# Designing a minibinder for a chagasin-domain protein

How does a small protein grip a surface that mixes charge with grease? The target is a proteinase inhibitor I42 chagasin domain-containing protein from Nostocales. At this site, acidic side chains lie among aromatic and aliphatic ones, so a binder must cover nonpolar surface without stranding carboxylates that would otherwise sit in water.

Target sequence: MSKTTLTTGLAMSLILGLFSCTPINAQETYIDNTCTQNQQLDEFDRFTVMSKFEFQTQGQTYWFYSGQYIDASPITCISHPEFQQATPLNIPQIQSGYIEQIDKDPGNKTAFLVTVREGNGIHVPTIQYQLNLSTPDKPVMTKLRSWTSGQ

Starting binder, 93 residues: MLFRGRIAWYADLRKGITSISVVLFNATEEEAEEFQKEVAERLNVVKPPKLSKLQGPRYRVTLDVRIGDFDEALRKLKEYFDWVDLLKLEIKL

Structure prediction before any mutation:
């Protein structure tokens, strides 16, 4: 965890980074725990989209997206055959922690690199997983590496 | 019973309240309902606490207290945890 490079929460610009890698697009999206969009109930139901990916598997188009509420609670969703038909994607390793980052896996078109912190503080365990969605109803999480976050 | 979880909060100076989110990790629904009831009974909440189910085996209880009651509320809430993350939020309204 760095004091100066990246923060969690609402939109902000990184002062030190070459890219403005703010929490993507700084726009707030209201999604509840069933992945239903555009409902706002109160401030703790505000959700910041951190990542959204389109991918193909089994001859179908899927959308995988994730983010966190302002209290840092994570949410992961999958949509098919249309983006608006979203359902929760149950991934215990993500749901037990804090999403730090999700990227496409450059070596696997149906996989994603998910970095999860196991606490909110300094010197917390951090794990990078490969999330493979080639069979979306049977997600596979594989631990790639772990470390203690900075600070 | 002791939980693991997170307590997050922000103050609304215009309303004179602090809004608090308490997330219980790995709680059953029954344990979360009991916790909600104890919060309503033991803390000086300005309205009934709300219970929400999150993804996974997690529940959120949200509550509002007057700003002057926050320190006491936080102390009492901490009694329910053997480990808890604390997260003060800065929100512009």
């Amino acid at each position: 965890m760095s004091k100066t490079t990246l923060t969690t929460g609402l939109a902000m610009s990184l002062i030190l980074g070459l890219f403005s890698c703010t929490p993507i697009n700084a726009q707030e999206t209201y999604i509840d725990n069933t992945c239903t969009q555009n409902q706002q109930l109160d401030e703790f139901d505000r959700f910041t989209v951190m990542s959204k990916f389109e991918f193909q598997t089994q001859g179908q188009t899927y959308w995988f997206y994730s983010g966190q509420y302002i209290d840092a609670s994570p949410i992961t969703c999958i949509s098919h055959p249309e983006f608006q038909q979203a359902t929760p994607l149950n991934i215990p390793q993500i749901q037990s922690g804090y999403i730090e980052q999700i990227d496409k896996d450059p070596g696997n078109k149906t996989a994603f690199l998910v970095t999860v912190r196991e606490g909110n503080g300094i010197h917390v365990p951090t794990i990078q997983y490969q999330l493979n969605l080639s069979t979306p109803d049977k997600p596979v999480m594989t631990k790639l590496r772990s470390w203690t976050s900075g600070q | 019973m002791l939980f693991r979880g997170r307590i997050a909060w922000y103050a609304d100076l215009r309303k004179g309240i602090t809004s608090i989110s308490v997330v219980l990790f790995n709680a059953t629904e029954e344990e979360a309902e009991e916790f909600q009831k104890e919060v309503a009974e033991r803390l000086n909440v300005v309205k009934p606490p709300k219970l929400s189910k999150l993804q996974g085996p997690r529940y959120r209880v949200t509550l509002d207290v007057r700003i002057g009651d926050f320190d006491e509320a936080l102390r009492k809430l901490k009694e329910y945890f053997d480990w808890v993350d604390l997260l003060k939020l800065e929100i512009k309204l």

Every structure here is computed, and every verdict rests on prediction rather than measured affinity. Each design makes several replacements in the binder and is compared with the running best, initially the starting sequence.

## The strands facing the target's D71

Design 1. Is it true that R6W, L86T and L89Y would leave binding unaffected?

Result: No, predicted binding drops sharply, and no reliable complex emerges. R6, on strand 1, hydrogen-bonds to the target's S73, Y98 and D71 backbone. L86 on strand 5 grazes target N120, and loop residue L89 rests on target I70. The larger aromatic rings may fit poorly, but the replacements cannot be judged separately.

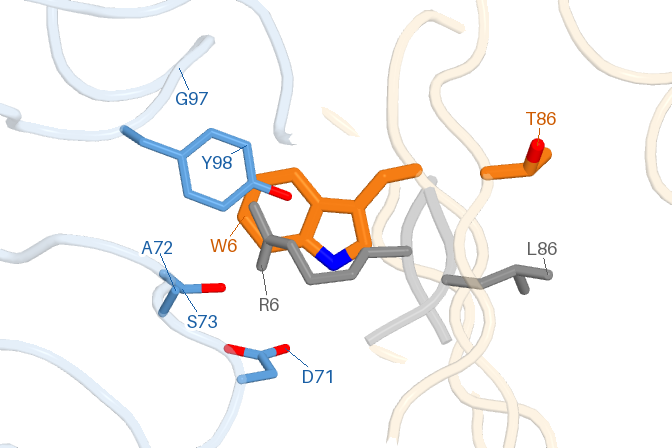
R6W and L86T near target D71, S73 and Y98, with old side chains gray, new ones orange and target residues blue. Dashes in these pictures mark polar contacts in a single prediction; the discussion ignores those that don't recur across predictions.

Design 2. Is the effect of R60G, W83R and L87S enhancing, neutral or detrimental?

Result: Strongly detrimental to predicted binding, with no dependable pose. R60, on strand 4, forms salt bridges with target D45 and D71 and lies against target F44. Glycine offers neither charge nor packing, a plausible cause. On strand 5, L87 also gives up the side chain that leans on target D71, while W83 only brushes target E118.

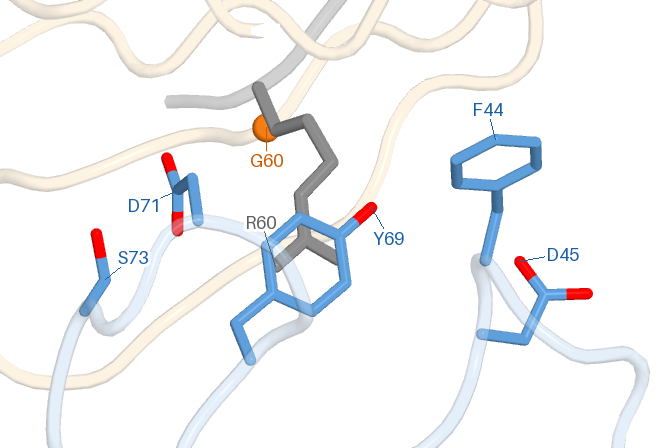
R60G near target F44, D45 and D71.

Design 3. Is the combination of R6L, I20L and D85S an upgrade?

Result: No, more of a predicted sidegrade, so the running best stands. L6 cannot make arginine's hydrogen bonds, and S85 on strand 5 loses aspartate's bond to target Y98. Position 20, on strand 2, still grazes target F44. The pose shifts, and the binder's Q55 gains hydrogen bonds to target T76 and Q95, which may compensate.

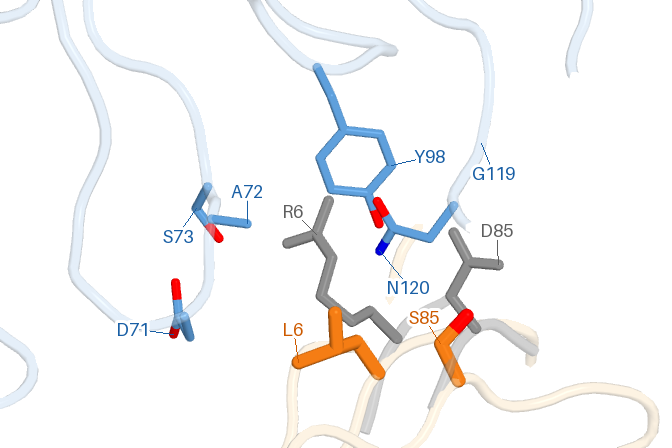
R6L and D85S near target D71, Y98 and N120.

## The position 55 loop and the patch around the target's F44

Design 4. Up, down or flat: how do T18A and Q55N affect binding?

Result: Far down, in the prediction. Position 18, on strand 2, has no lasting contact either way. Loop residue Q55 packs against target N33, I75 and Q95 and hydrogen-bonds to the T76 backbone. Asparagine bonds to the N33 backbone instead and loses I75 and T76, suggesting that it is too short.

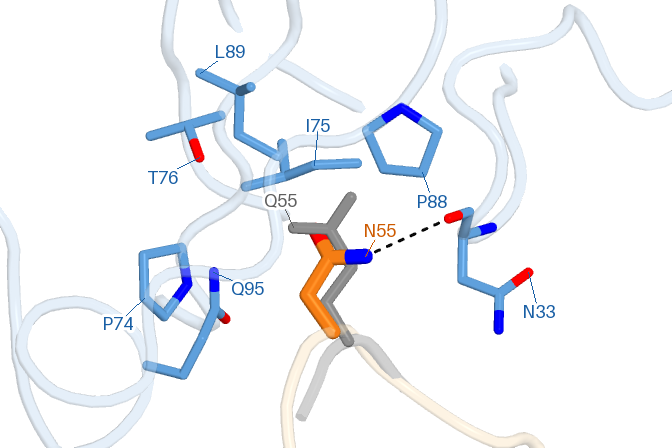
Q55N near target N33, I75, T76 and Q95.

Design 5. Would S21G, K50A and L54I leave binding unaffected?

Result: Yes, predicted binding is essentially unchanged, and the running best stays. G21 on strand 2 loses serine's hydrogen bond to target D71. On strand 3, A50 loses lysine's salt bridges to target D42 and D45, while position 54 remains peripheral. These polar contacts seem dispensable, although Q55 again gains bonds that could mask a cost.

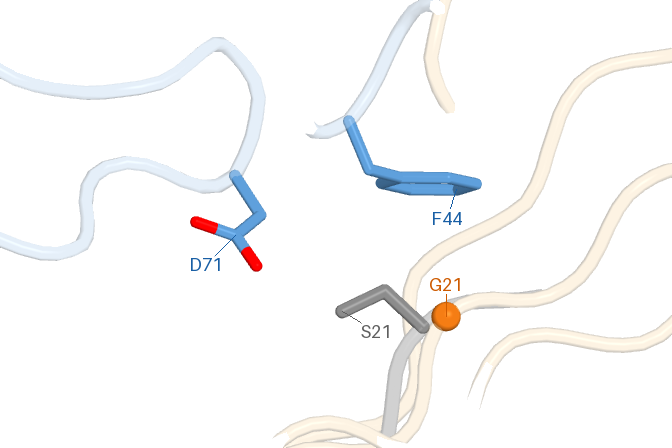
S21G beside target F44 and D71.

Design 6. Are Y10F and S52I enhancing, neutral or detrimental?

Result: Enhancing, by prediction, and both enter the running best. Position 10, on strand 1, packs against target E43 and F44 with either ring. Position 52, on strand 3, makes no steady contact, and the binder's K50 loses its bridge to target D45. Removing a hydroxyl may ease burial of the ring, but the contacts do not explain the gain.

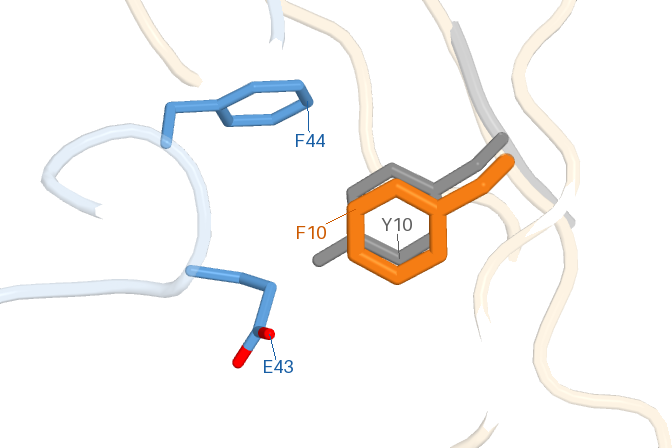
Y10F beside target E43 and F44.

Design 7. Is L54A with L87I an upgrade?

Result: No, a large predicted downgrade, without a credible pose. L54 only skims target N33 and S73, while L87 packs on target D71. Shrinking one leucine and moving the other's branch point could disturb the binder's own sheet, though this is conjecture.

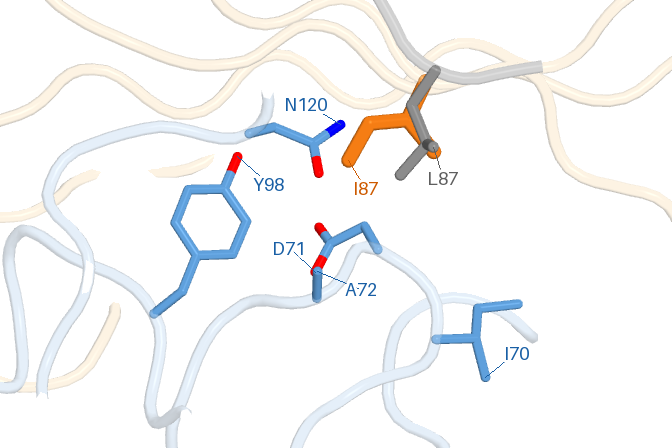
L87I near target I70, D71 and A72.

Design 8. Do S21W, I91R and L93R send binding up, down or leave it flat?

Result: Steeply down in the model, which finds no reliable complex. S21 sits against target F44 and D71, where glycine is tolerated but tryptophan probably lacks room. Loop residues I91 and L93 rest on target I70 and E43, so the arginines also put charge in place of nonpolar packing.

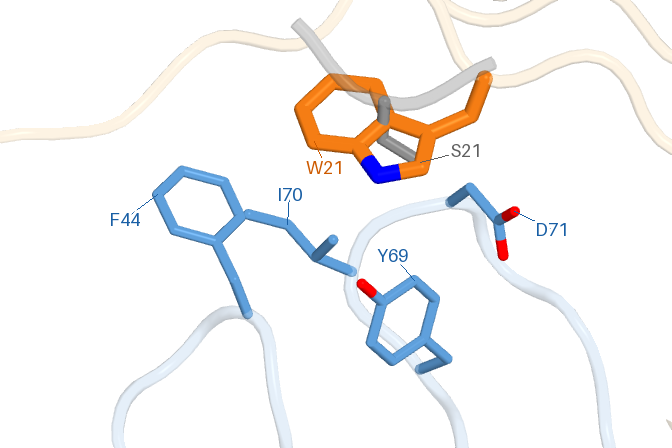
S21W near target F44, I70 and D71.

Design 9. Is it true that F10Y and D85S would make no difference to binding?

Result: No, predicted binding drops. Y10 keeps the ring's contacts with target E43 and F44, while S85 loses hydrogen bonds to target Y98 and N120. Since D85S is tolerated in design 3, the restored hydroxyl is a suspect, but the backgrounds differ and neither replacement is isolated.

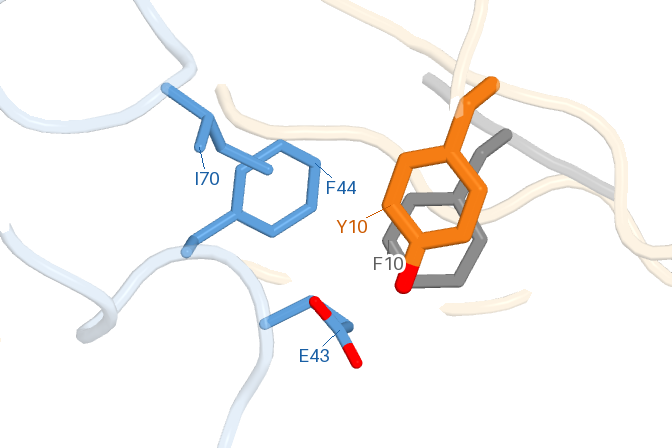
F10Y beside target E43 and F44.

## Strand 5 and the target's N120 loop

Design 10. How would you classify K53A, T62S and L93Q: enhancing, neutral or detrimental?

Result: Enhancing, as predicted, and all three join the running best. A53 on strand 3 loses a backbone hydrogen bond to target N33, and Q93 leaves target E43. S62 on strand 4 keeps threonine's bond to target D42 and its packing on F44. The pose shifts, giving binder D85 and the L86 backbone new hydrogen bonds to target N120, which may account for the gain.

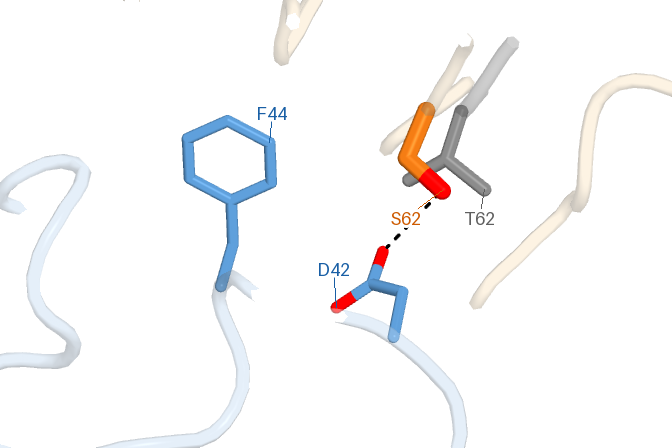
T62S beside target D42 and F44.

Design 11. Do A8S, A53W and L86A amount to an upgrade?

Result: No, a severe predicted downgrade. S8 on strand 1 retains little of alanine's packing on target D71. W53 recovers the backbone bond to target N33, but position 86 loses its bond to target N120. Alanine has the same backbone groups as leucine, so that loss probably reflects the shifted pose, which also costs binder S19 its contact with target F44.

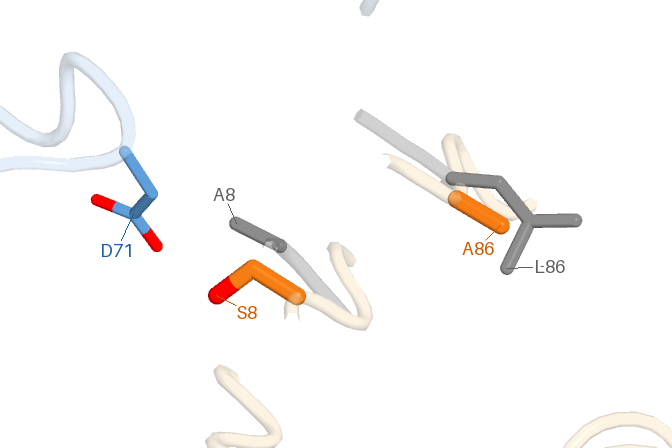
A8S and L86A, with target D71.

Design 12. Up, down or flat: what do I20T and L86H do to binding?

Result: Far down by prediction, with no trustworthy pose. I20 scarcely reaches target F44, and L86 bonds to target N120 through its backbone. Both side chains may mainly support the binder's fold, where more polar replacements would be costly.

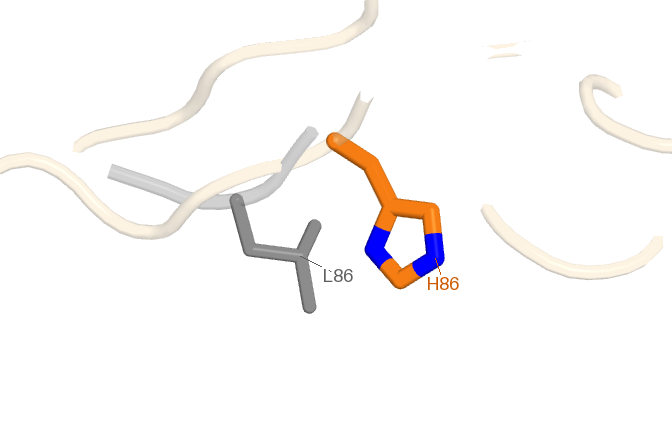
L86H, with no target residue close enough to be drawn.

Design 13. Would binding be unaffected by F10R, A53D and D85E?

Result: No, modelled binding falls heavily. R10 trades ring packing on target E43 and F44 for a salt bridge to E43. D53 bonds through its backbone to target N33, and E85 keeps the bonds to target Y98 and N120. As the pose shifts, binder Q55 loses its bond to the target's T76 backbone. The new ion pair apparently cannot repay these losses.

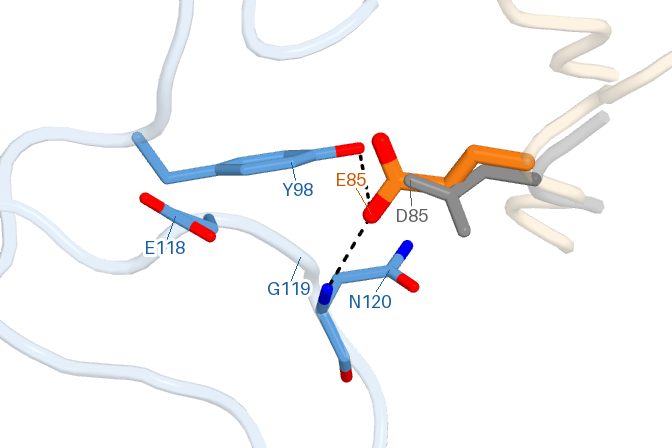
D85E near target Y98 and N120.

## Contacts around the target's Q95 and D71

Design 14. Are R42K, R58N and I91P enhancing, neutral or detrimental?

Result: Enhancing for predicted affinity, and all three are carried forward. Binder position 42, in helix 1, makes no steady contact, and P91 gives up a faint one with target I70. N58 on strand 4 keeps arginine's bond to the target's Q95 backbone but releases S96. In the shifted pose, binder F25, D85 and L87 gain packing on target S96, Y98 and D71 respectively, perhaps reflecting a snugger fit.

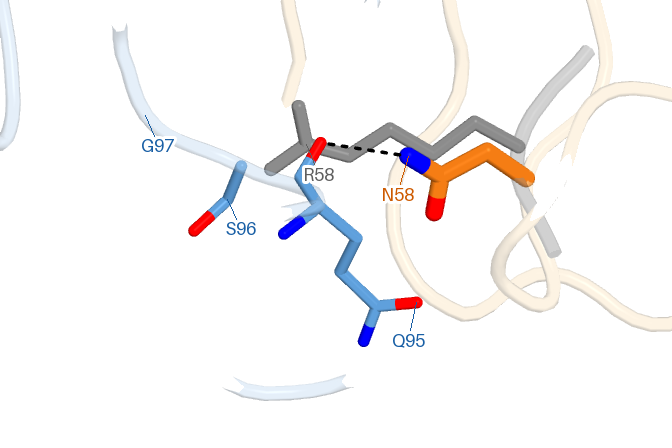
R58N near target Q95, S96 and G97.

Design 15. Is the set R6V, R14M and R60K an upgrade?

Result: No, a major predicted downgrade, in a different pose. V6 loses arginine's hydrogen bonds, and loop position 14 stays clear of the target. K60 keeps the bridge to target D71 and meets S73, but loses D42, D45 and F44. Charge alone seems insufficient: arginine's broad guanidinium group can engage more partners than lysine's amine.

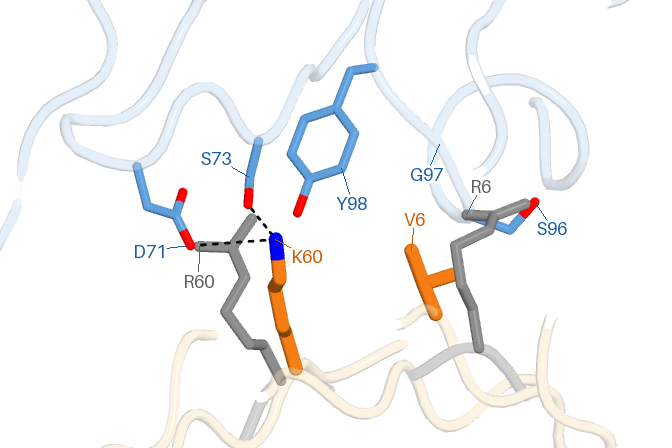
R60K and R6V near target D71, S73 and Y98, with the old binder laid onto the new pose.

Design 16. Up, down or flat: where do Q55V, P57D and D85M take binding?

Result: Sharply down, as modelled, with a shifted pose. V55 touches target P88 and N90 instead of bonding to N33 and T76. M85 leaves target Y98 for G97, E118 and G119, and loop position 57 has no steady contact either way. Nonpolar packing appears a poor substitute for these hydrogen bonds, though losing proline may also loosen the loop.

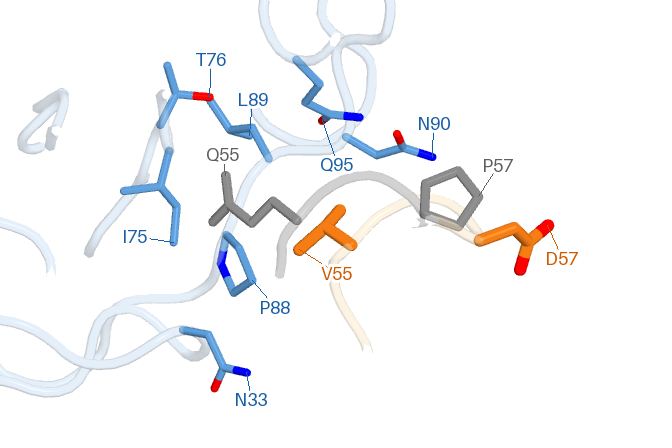
Q55V and P57D near target N33, T76, P88 and N90.

Design 17. Is it true that A8M, F25Y and S62T would leave binding unaffected?

Result: No, predicted binding drops greatly. M8 extends beyond target D71 to F44 and I70, while binder L89 loses I70, hinting at crowding. Y25 on strand 2 still packs on target S96, and T62 exchanges a bond to target D42 for packing on F44. More contact need not mean a better fit.

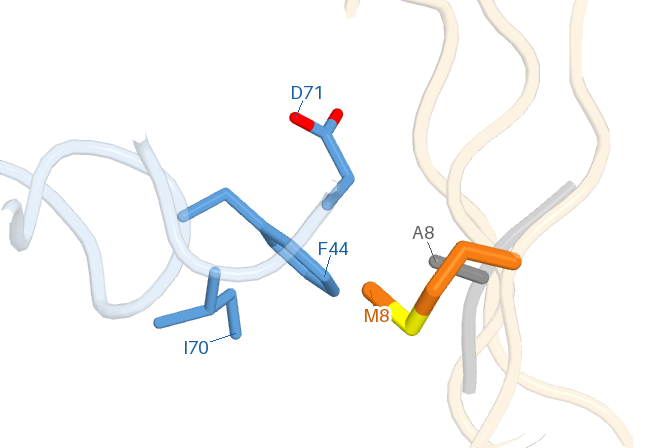
A8M near target F44, I70 and D71.

## What the site asks of a binder

Design 14 is the overall best, predicted to be far better than the start and with a confidently modelled interface. It carries Y10F, R42K, S52I, K53A, R58N, T62S, I91P and L93Q.

Final binder: MLFRGRIAWFADLRKGITSISVVLFNATEEEAEEFQKEVAEKLNVVKPPKLIALQGPNYRVSLDVRIGDFDEALRKLKEYFDWVDLLKLEPKQ

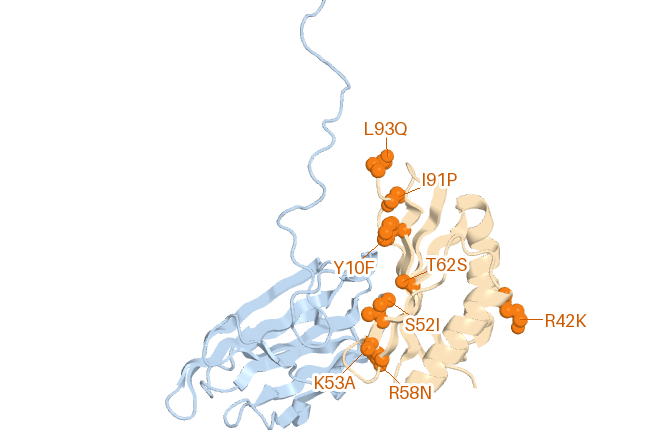
The final complex, with the target pale blue, the binder pale orange and side chains that differ from the start as orange spheres.

Because replacements come in groups, preferences at single positions remain inferences. The predictions favor arginine at binder position 60, spanning the target's D42, D45 and D71, and glutamine at 55, long and polar enough to reach target N33 and T76. Around the target's F44 and D71, they favor phenylalanine at binder position 10, alanine at 8 and small side chains at 21 and 62. R6 and D85 supply hydrogen bonds to target Y98, although a design lacking both holds level. The predictions also favor keeping the binder's leucines at 86 and 87, with asparagine at 58 meeting the target's Q95 backbone.

They argue against bulk at binder positions 8 and 21, shortening 55 or 60, polar side chains at 20 and 86, and trading the ring at 10 for a salt bridge.